Scientist: The target is an HPt domain-containing protein from Arthrobacter.

Target sequence: MSDRRISLSLVSVGTLRELSNQMGPDVCRQFVGNYMEMWDGRYSKLVSTLHMQDYPAALDVVLSIKISSHMAGADRLAKLAQHAEQLVHKQDQGGLVSMLESFRKCGEDTLHQLEQALPNV

Starting minibinder: MEQVDIEVHQVFLEEKRNQYVVIFRPKGGDKPYHAQIPARPGEDIVDAPLPIDGKPYRGRVDLRPQ

Colleague: Every structure and binding outcome we discuss is a computational prediction, not a measurement.

Scientist: Predict which way p.Asp30Ser in the binder shifts affinity.

Colleague: Downward; affinity likely drops. Loop residue Asp30 grazes the target's Lys66 and Ile67, while serine makes no lasting contact. Losing a negative charge near that lysine may be the cost. The starting design remains our template, the best so far.

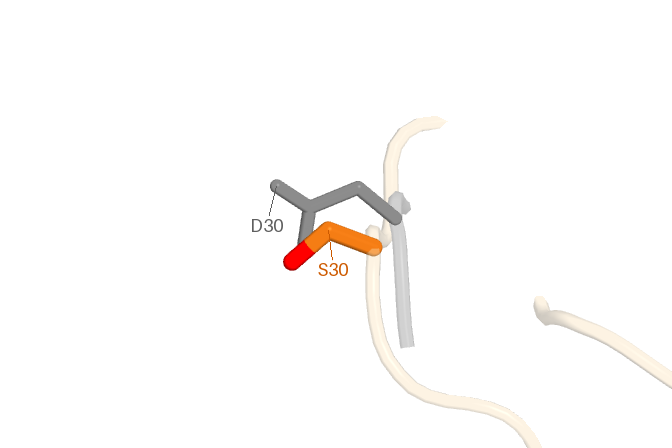
Close-up of p.Asp30Ser, old binder overlaid on the new pose, with the old side chain gray and the new orange; target residues, blue in these views, are too distant to appear. These views use one predicted model apiece and draw its polar contacts as dashes; the text goes by what most predictions agree on, which may be fewer bonds.

Scientist: Assume p.Asp44Leu is introduced. Is binding predicted to drop?

Colleague: No, it's predicted to stay about level. Neither side chain at this loop position steadily meets the target, and the template keeps Asp44.

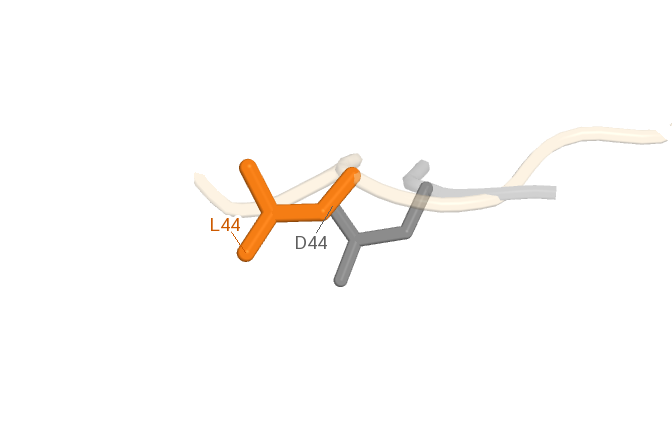
Close-up of p.Asp44Leu, with no target residue nearby.

Scientist: Is p.Gln10Glu expected to keep, gain or lose binding?

Colleague: Likely to lose binding. Gln10, on the first strand, rests against the target's Phe31, Asn34 and Met38, and hydrogen-bonds to Asn34 and the Phe31 backbone. Glutamate only brushes them, probably because it lacks the amide's hydrogen-bond donor and is costly to bury. The backbone bond from the binder's His9 to the target's Arg42 also goes, despite new contacts elsewhere.

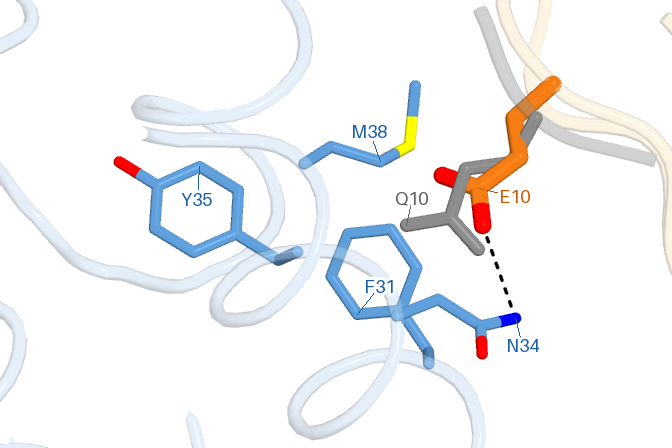
Close-up of p.Gln10Glu with target Phe31, Asn34, Tyr35 and Met38.

Scientist: Which way does p.Phe12Tyr move affinity?

Colleague: Sharply downward, by the prediction. Phe12, on the same strand, lies against the target's Val27, Gln30 and Phe31. With tyrosine, no reliable binding arrangement emerges. This largely nonpolar patch may have no room or partner for a hydroxyl.

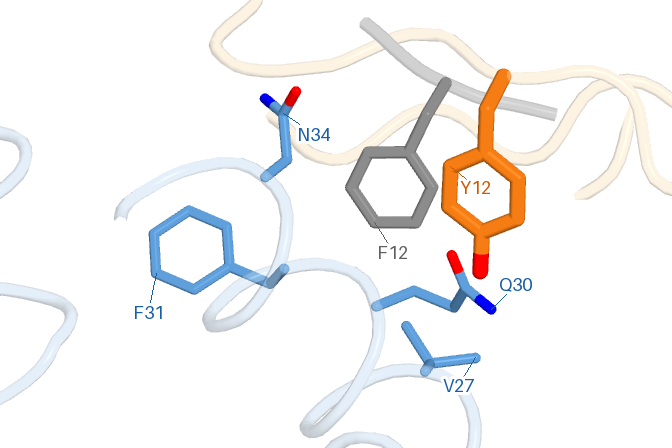
Close-up of p.Phe12Tyr with target Val27, Gln30, Phe31 and Asn34.

Scientist: With p.Phe12Leu instead, is binding predicted to drop?

Colleague: Yes, though less severely. Leucine touches the same residues, but the binder shifts. It gains contacts with the target's Asp60 and Val13, while losing the Arg42 bond and the contacts its Glu14 and Val21 make with the target's Val27. A plain aromatic ring seems to fit best, and Phe12 stays.

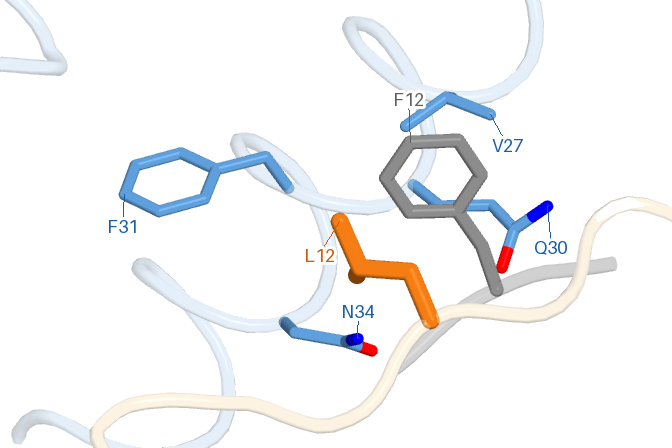
Close-up of p.Phe12Leu, old binder overlaid on the new pose, with target Val27, Gln30, Phe31 and Asn34.

Scientist: Should p.Leu13Thr keep, gain or lose binding?

Colleague: It likely loses a great deal. Leu13, also on the first strand, hydrogen-bonds through its backbone to the target's Gln30. Threonine has the same backbone, yet gives no dependable complex, so that contact doesn't explain the loss.

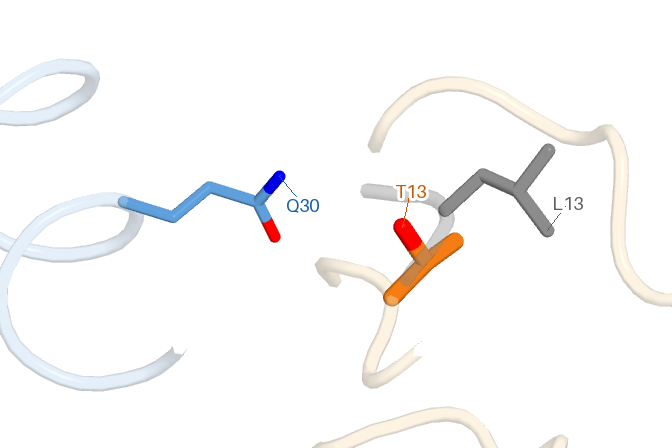
Close-up of p.Leu13Thr with target Gln30.

Scientist: Predict the direction for p.Val21Leu.

Colleague: Downward; affinity likely falls steeply. Val21, on the second strand, sits against the target's Val27, and leucine leaves the binder's placement uncertain. The longer side chain may crowd a snug spot.

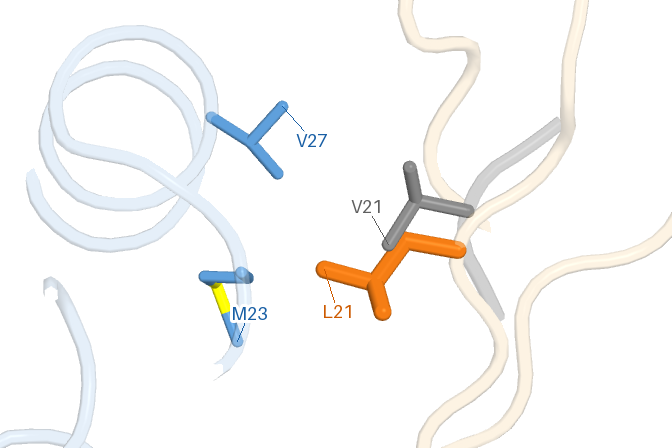
Close-up of p.Val21Leu with target Met23 and Val27.

Scientist: Suppose this round brings p.Lys16Tyr. Is binding predicted to drop?

Colleague: Yes, it's predicted to drop. Loop residue Lys16 forms a salt bridge with the target's Asp26. Uncharged tyrosine cannot replace that pairing and finds no stable contact of its own.

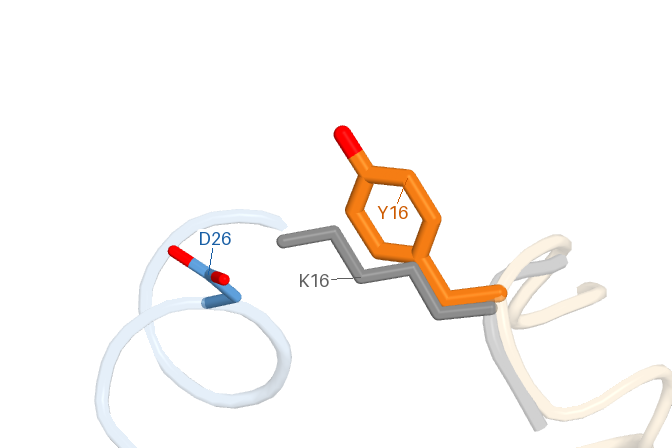
Close-up of p.Lys16Tyr with target Asp26.

Scientist: Is p.Leu13Gln expected to keep, gain or lose binding?

Colleague: Likely to lose it, by a wide margin. Leucine's backbone bond to the target's Gln30 gives way to an unresolved placement. With threonine faring similarly, leucine's nonpolar side chain may be supporting the binder's own structure.

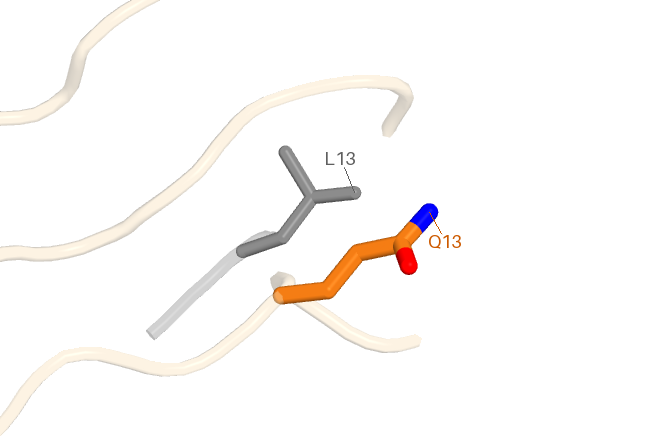
Close-up of p.Leu13Gln, with no target residue nearby.

Scientist: Which way does p.Leu13Pro shift affinity?

Colleague: Far downward, in the model, again without a credible complex. Proline lacks a backbone NH and disrupts strands, which could add to the cost of removing leucine beside the target's Gln30.

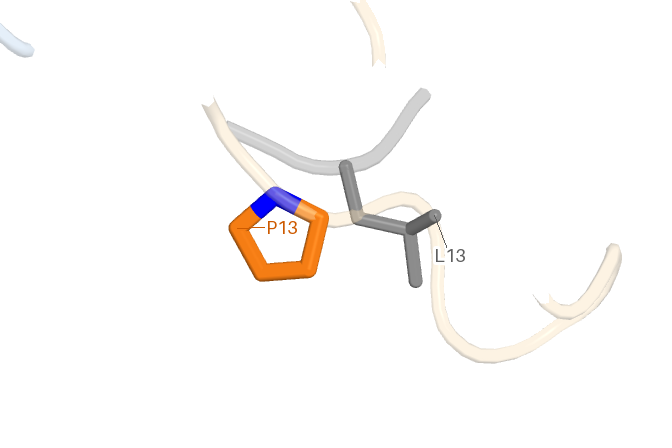
Close-up of p.Leu13Pro, with no target residue nearby.

Scientist: Assume p.Leu13Asp. Is binding predicted to drop?

Colleague: Yes, heavily, and no trustworthy arrangement replaces the one bonded to the target's Gln30. Short, charged aspartate is a poor strand former. Every replacement tried fits the inference that leucine holds this segment in shape, so the template is unchanged.

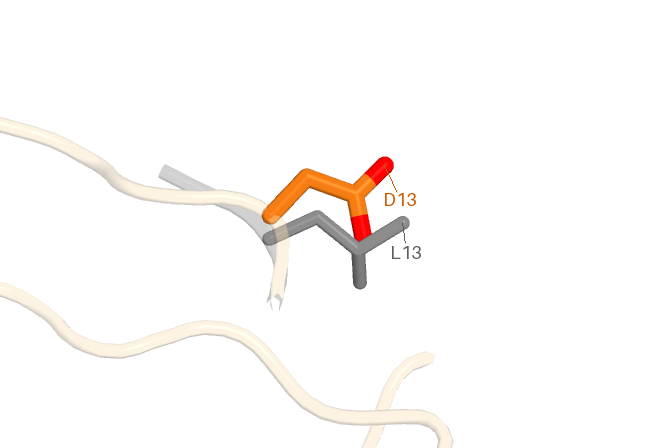
Close-up of p.Leu13Asp overlaid on the earlier design's pose, with no target residue nearby.

Scientist: Should p.Leu50Val keep, gain or lose binding?

Colleague: It likely gains binding, and becomes the template. Neither residue, on the fourth strand, steadily touches the target, so the effect looks indirect, perhaps through valine's preference for strands. The binder's Pro32 trades the target's Ile67 for His70, and its His34 gains contact with Met71 and a hydrogen bond to Gln22. The binder's Glu7 also stops crowding the target's like-charged Asp60.

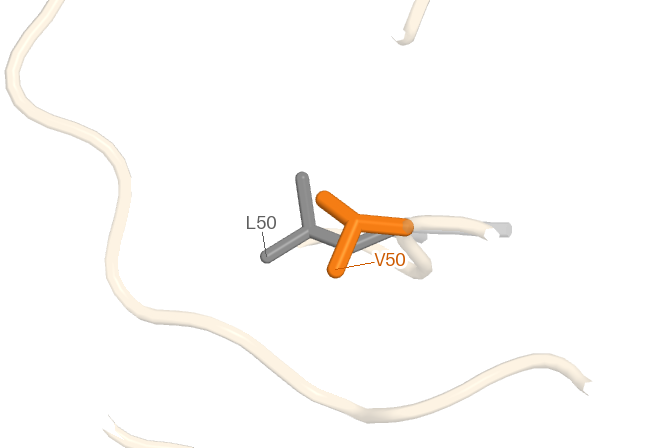
Close-up of p.Leu50Val, with no target residue nearby.

Scientist: On that template, predict the direction for p.Arg25Ile.

Colleague: Downward; affinity likely drops greatly. Both side chains reach the target's Ile67 from the second strand. With isoleucine, however, the binder's His9 loses its hold on Arg42 and Ser64, and its Gln10 no longer nestles against Asn34. Arginine may help seat the neighbouring strand, so it stays.

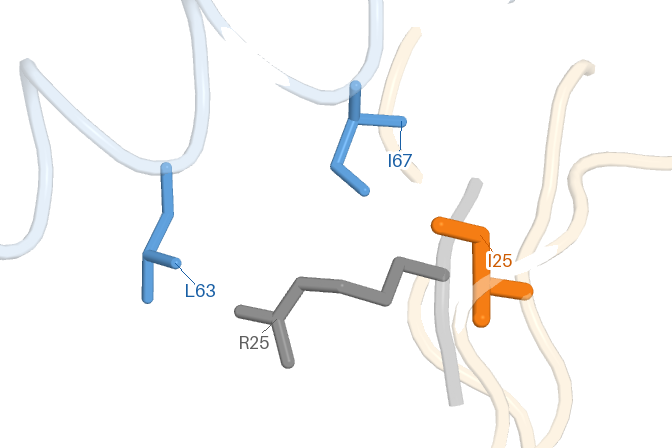
Close-up of p.Arg25Ile with target Leu63 and Ile67.

Scientist: With p.Asp44Pro, is binding predicted to drop?

Colleague: No, it's predicted to stay roughly level. Like aspartate and leucine, proline forms no persistent target contact here. The loop seems tolerant, and the change isn't carried forward.

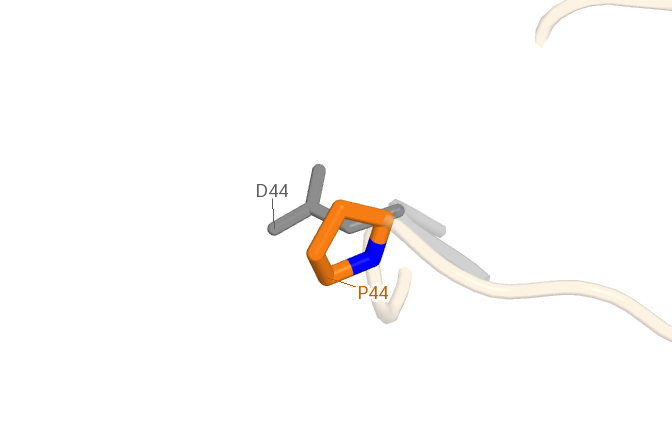
Close-up of p.Asp44Pro, with no target residue nearby.

Scientist: Is p.Asp30Glu expected to keep, gain or lose binding?

Colleague: Likely to lose binding. In this template, Asp30 forms a salt bridge with the target's Lys66. Glutamate preserves it but comes close to the target's negative Glu85, while the binder's His34 loses its Gln22 hydrogen bond and Met71 contact. Alongside serine's result, this suggests both charge and short reach matter. Asp30 stays.

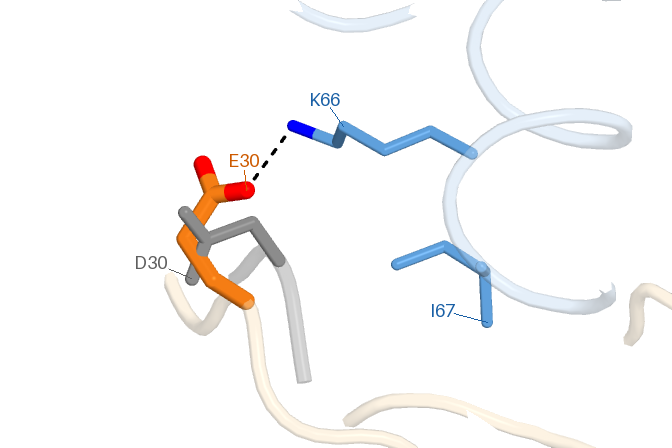
Close-up of p.Asp30Glu with target Lys66 and Ile67.

Scientist: Which way does p.His34Tyr shift affinity?

Colleague: Upward; affinity likely rises. His34, on the third strand, hydrogen-bonds to the target's Gln22 and touches Met23 and Met71. Tyrosine keeps both methionine contacts, leans against Gln22 and bonds to its backbone. The larger ring probably covers the methionines better. It joins Val50 in the template.

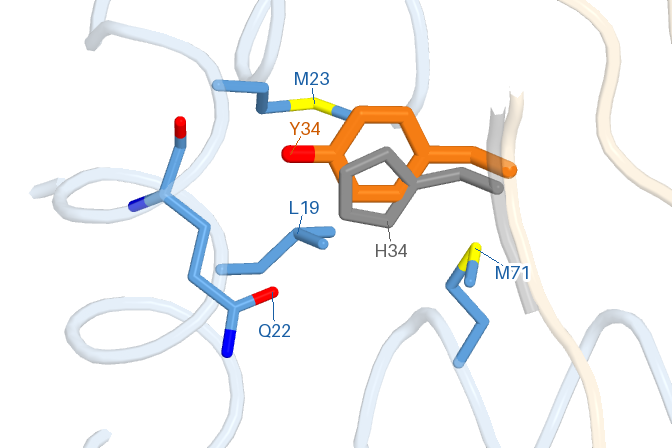
Close-up of p.His34Tyr with target Leu19, Gln22, Met23 and Met71.

Scientist: Assume p.His9Tyr is added. Is binding predicted to drop?

Colleague: No, it's predicted to rise, and the change is kept. Both residues, on the first strand, make a backbone hydrogen bond to the target's Arg42 and lie against Ser64 and Ile67. The unchanged contacts don't explain the gain, though a broader ring may cover Ile67 more fully.

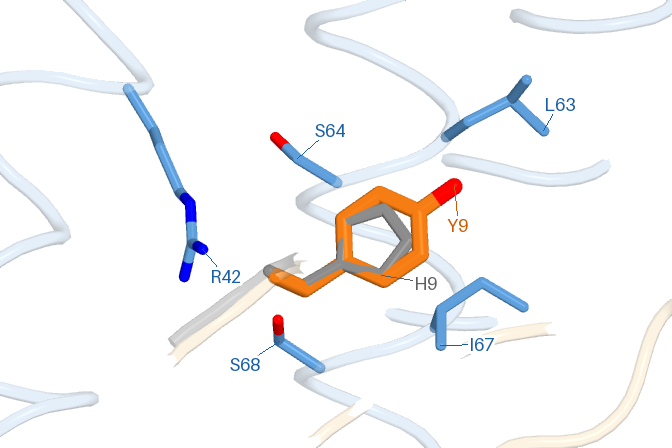
Close-up of p.His9Tyr with target Arg42, Leu63, Ser64, Ile67 and Ser68.

Scientist: Which design is best overall?

Colleague: The one combining p.Leu50Val, p.His34Tyr and p.His9Tyr. It is predicted to bind far better than the start, with a confidently modelled interface.

Final sequence: MEQVDIEVYQVFLEEKRNQYVVIFRPKGGDKPYYAQIPARPGEDIVDAPVPIDGKPYRGRVDLRPQ

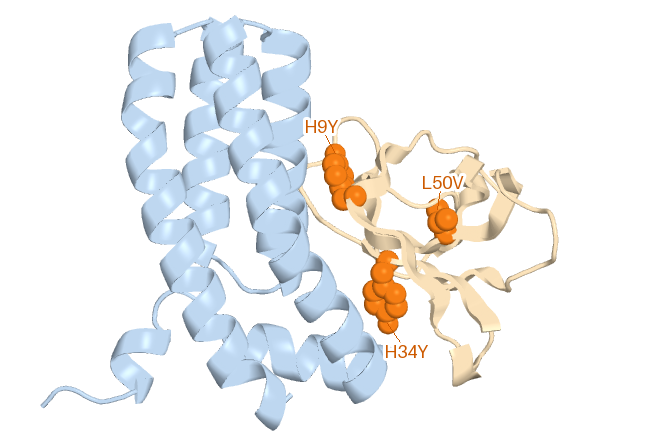
The whole final complex, target pale blue and binder pale orange, with side chains that differ from the start as orange spheres.

Scientist: What does this target want from a binder?

Colleague: The predictions favor strands laid against its helices, with closely fitted side chains. On the binder, that means a neutral amide at 10 for the target's Phe31 and Asn34, phenylalanine at 12 for Val27, Gln30 and Phe31, and compact valine at 21 for Val27. Tyrosine suits position 9, over Ser64 and Ile67, and position 34, which in the final design meets Leu19, Met23 and Met71. The binder's Ile23 and Pro32 add nonpolar contact around Met71.

They also favor retaining the binder's Leu13 and Arg25, and valine at 50, probably for structural support. Short, acidic Asp30 suits the target's Lys66, although Glu85 is close in the final model too. Lys16 is preferred to tyrosine, even though its salt bridge is absent from that model. Position 44 appears forgiving.

The changes to avoid, by these predictions, are an acid at 10, a hydroxyl or smaller side chain at 12, polar residues or proline at 13, extra length at 21, isoleucine at 25, and removing or extending the acid at 30.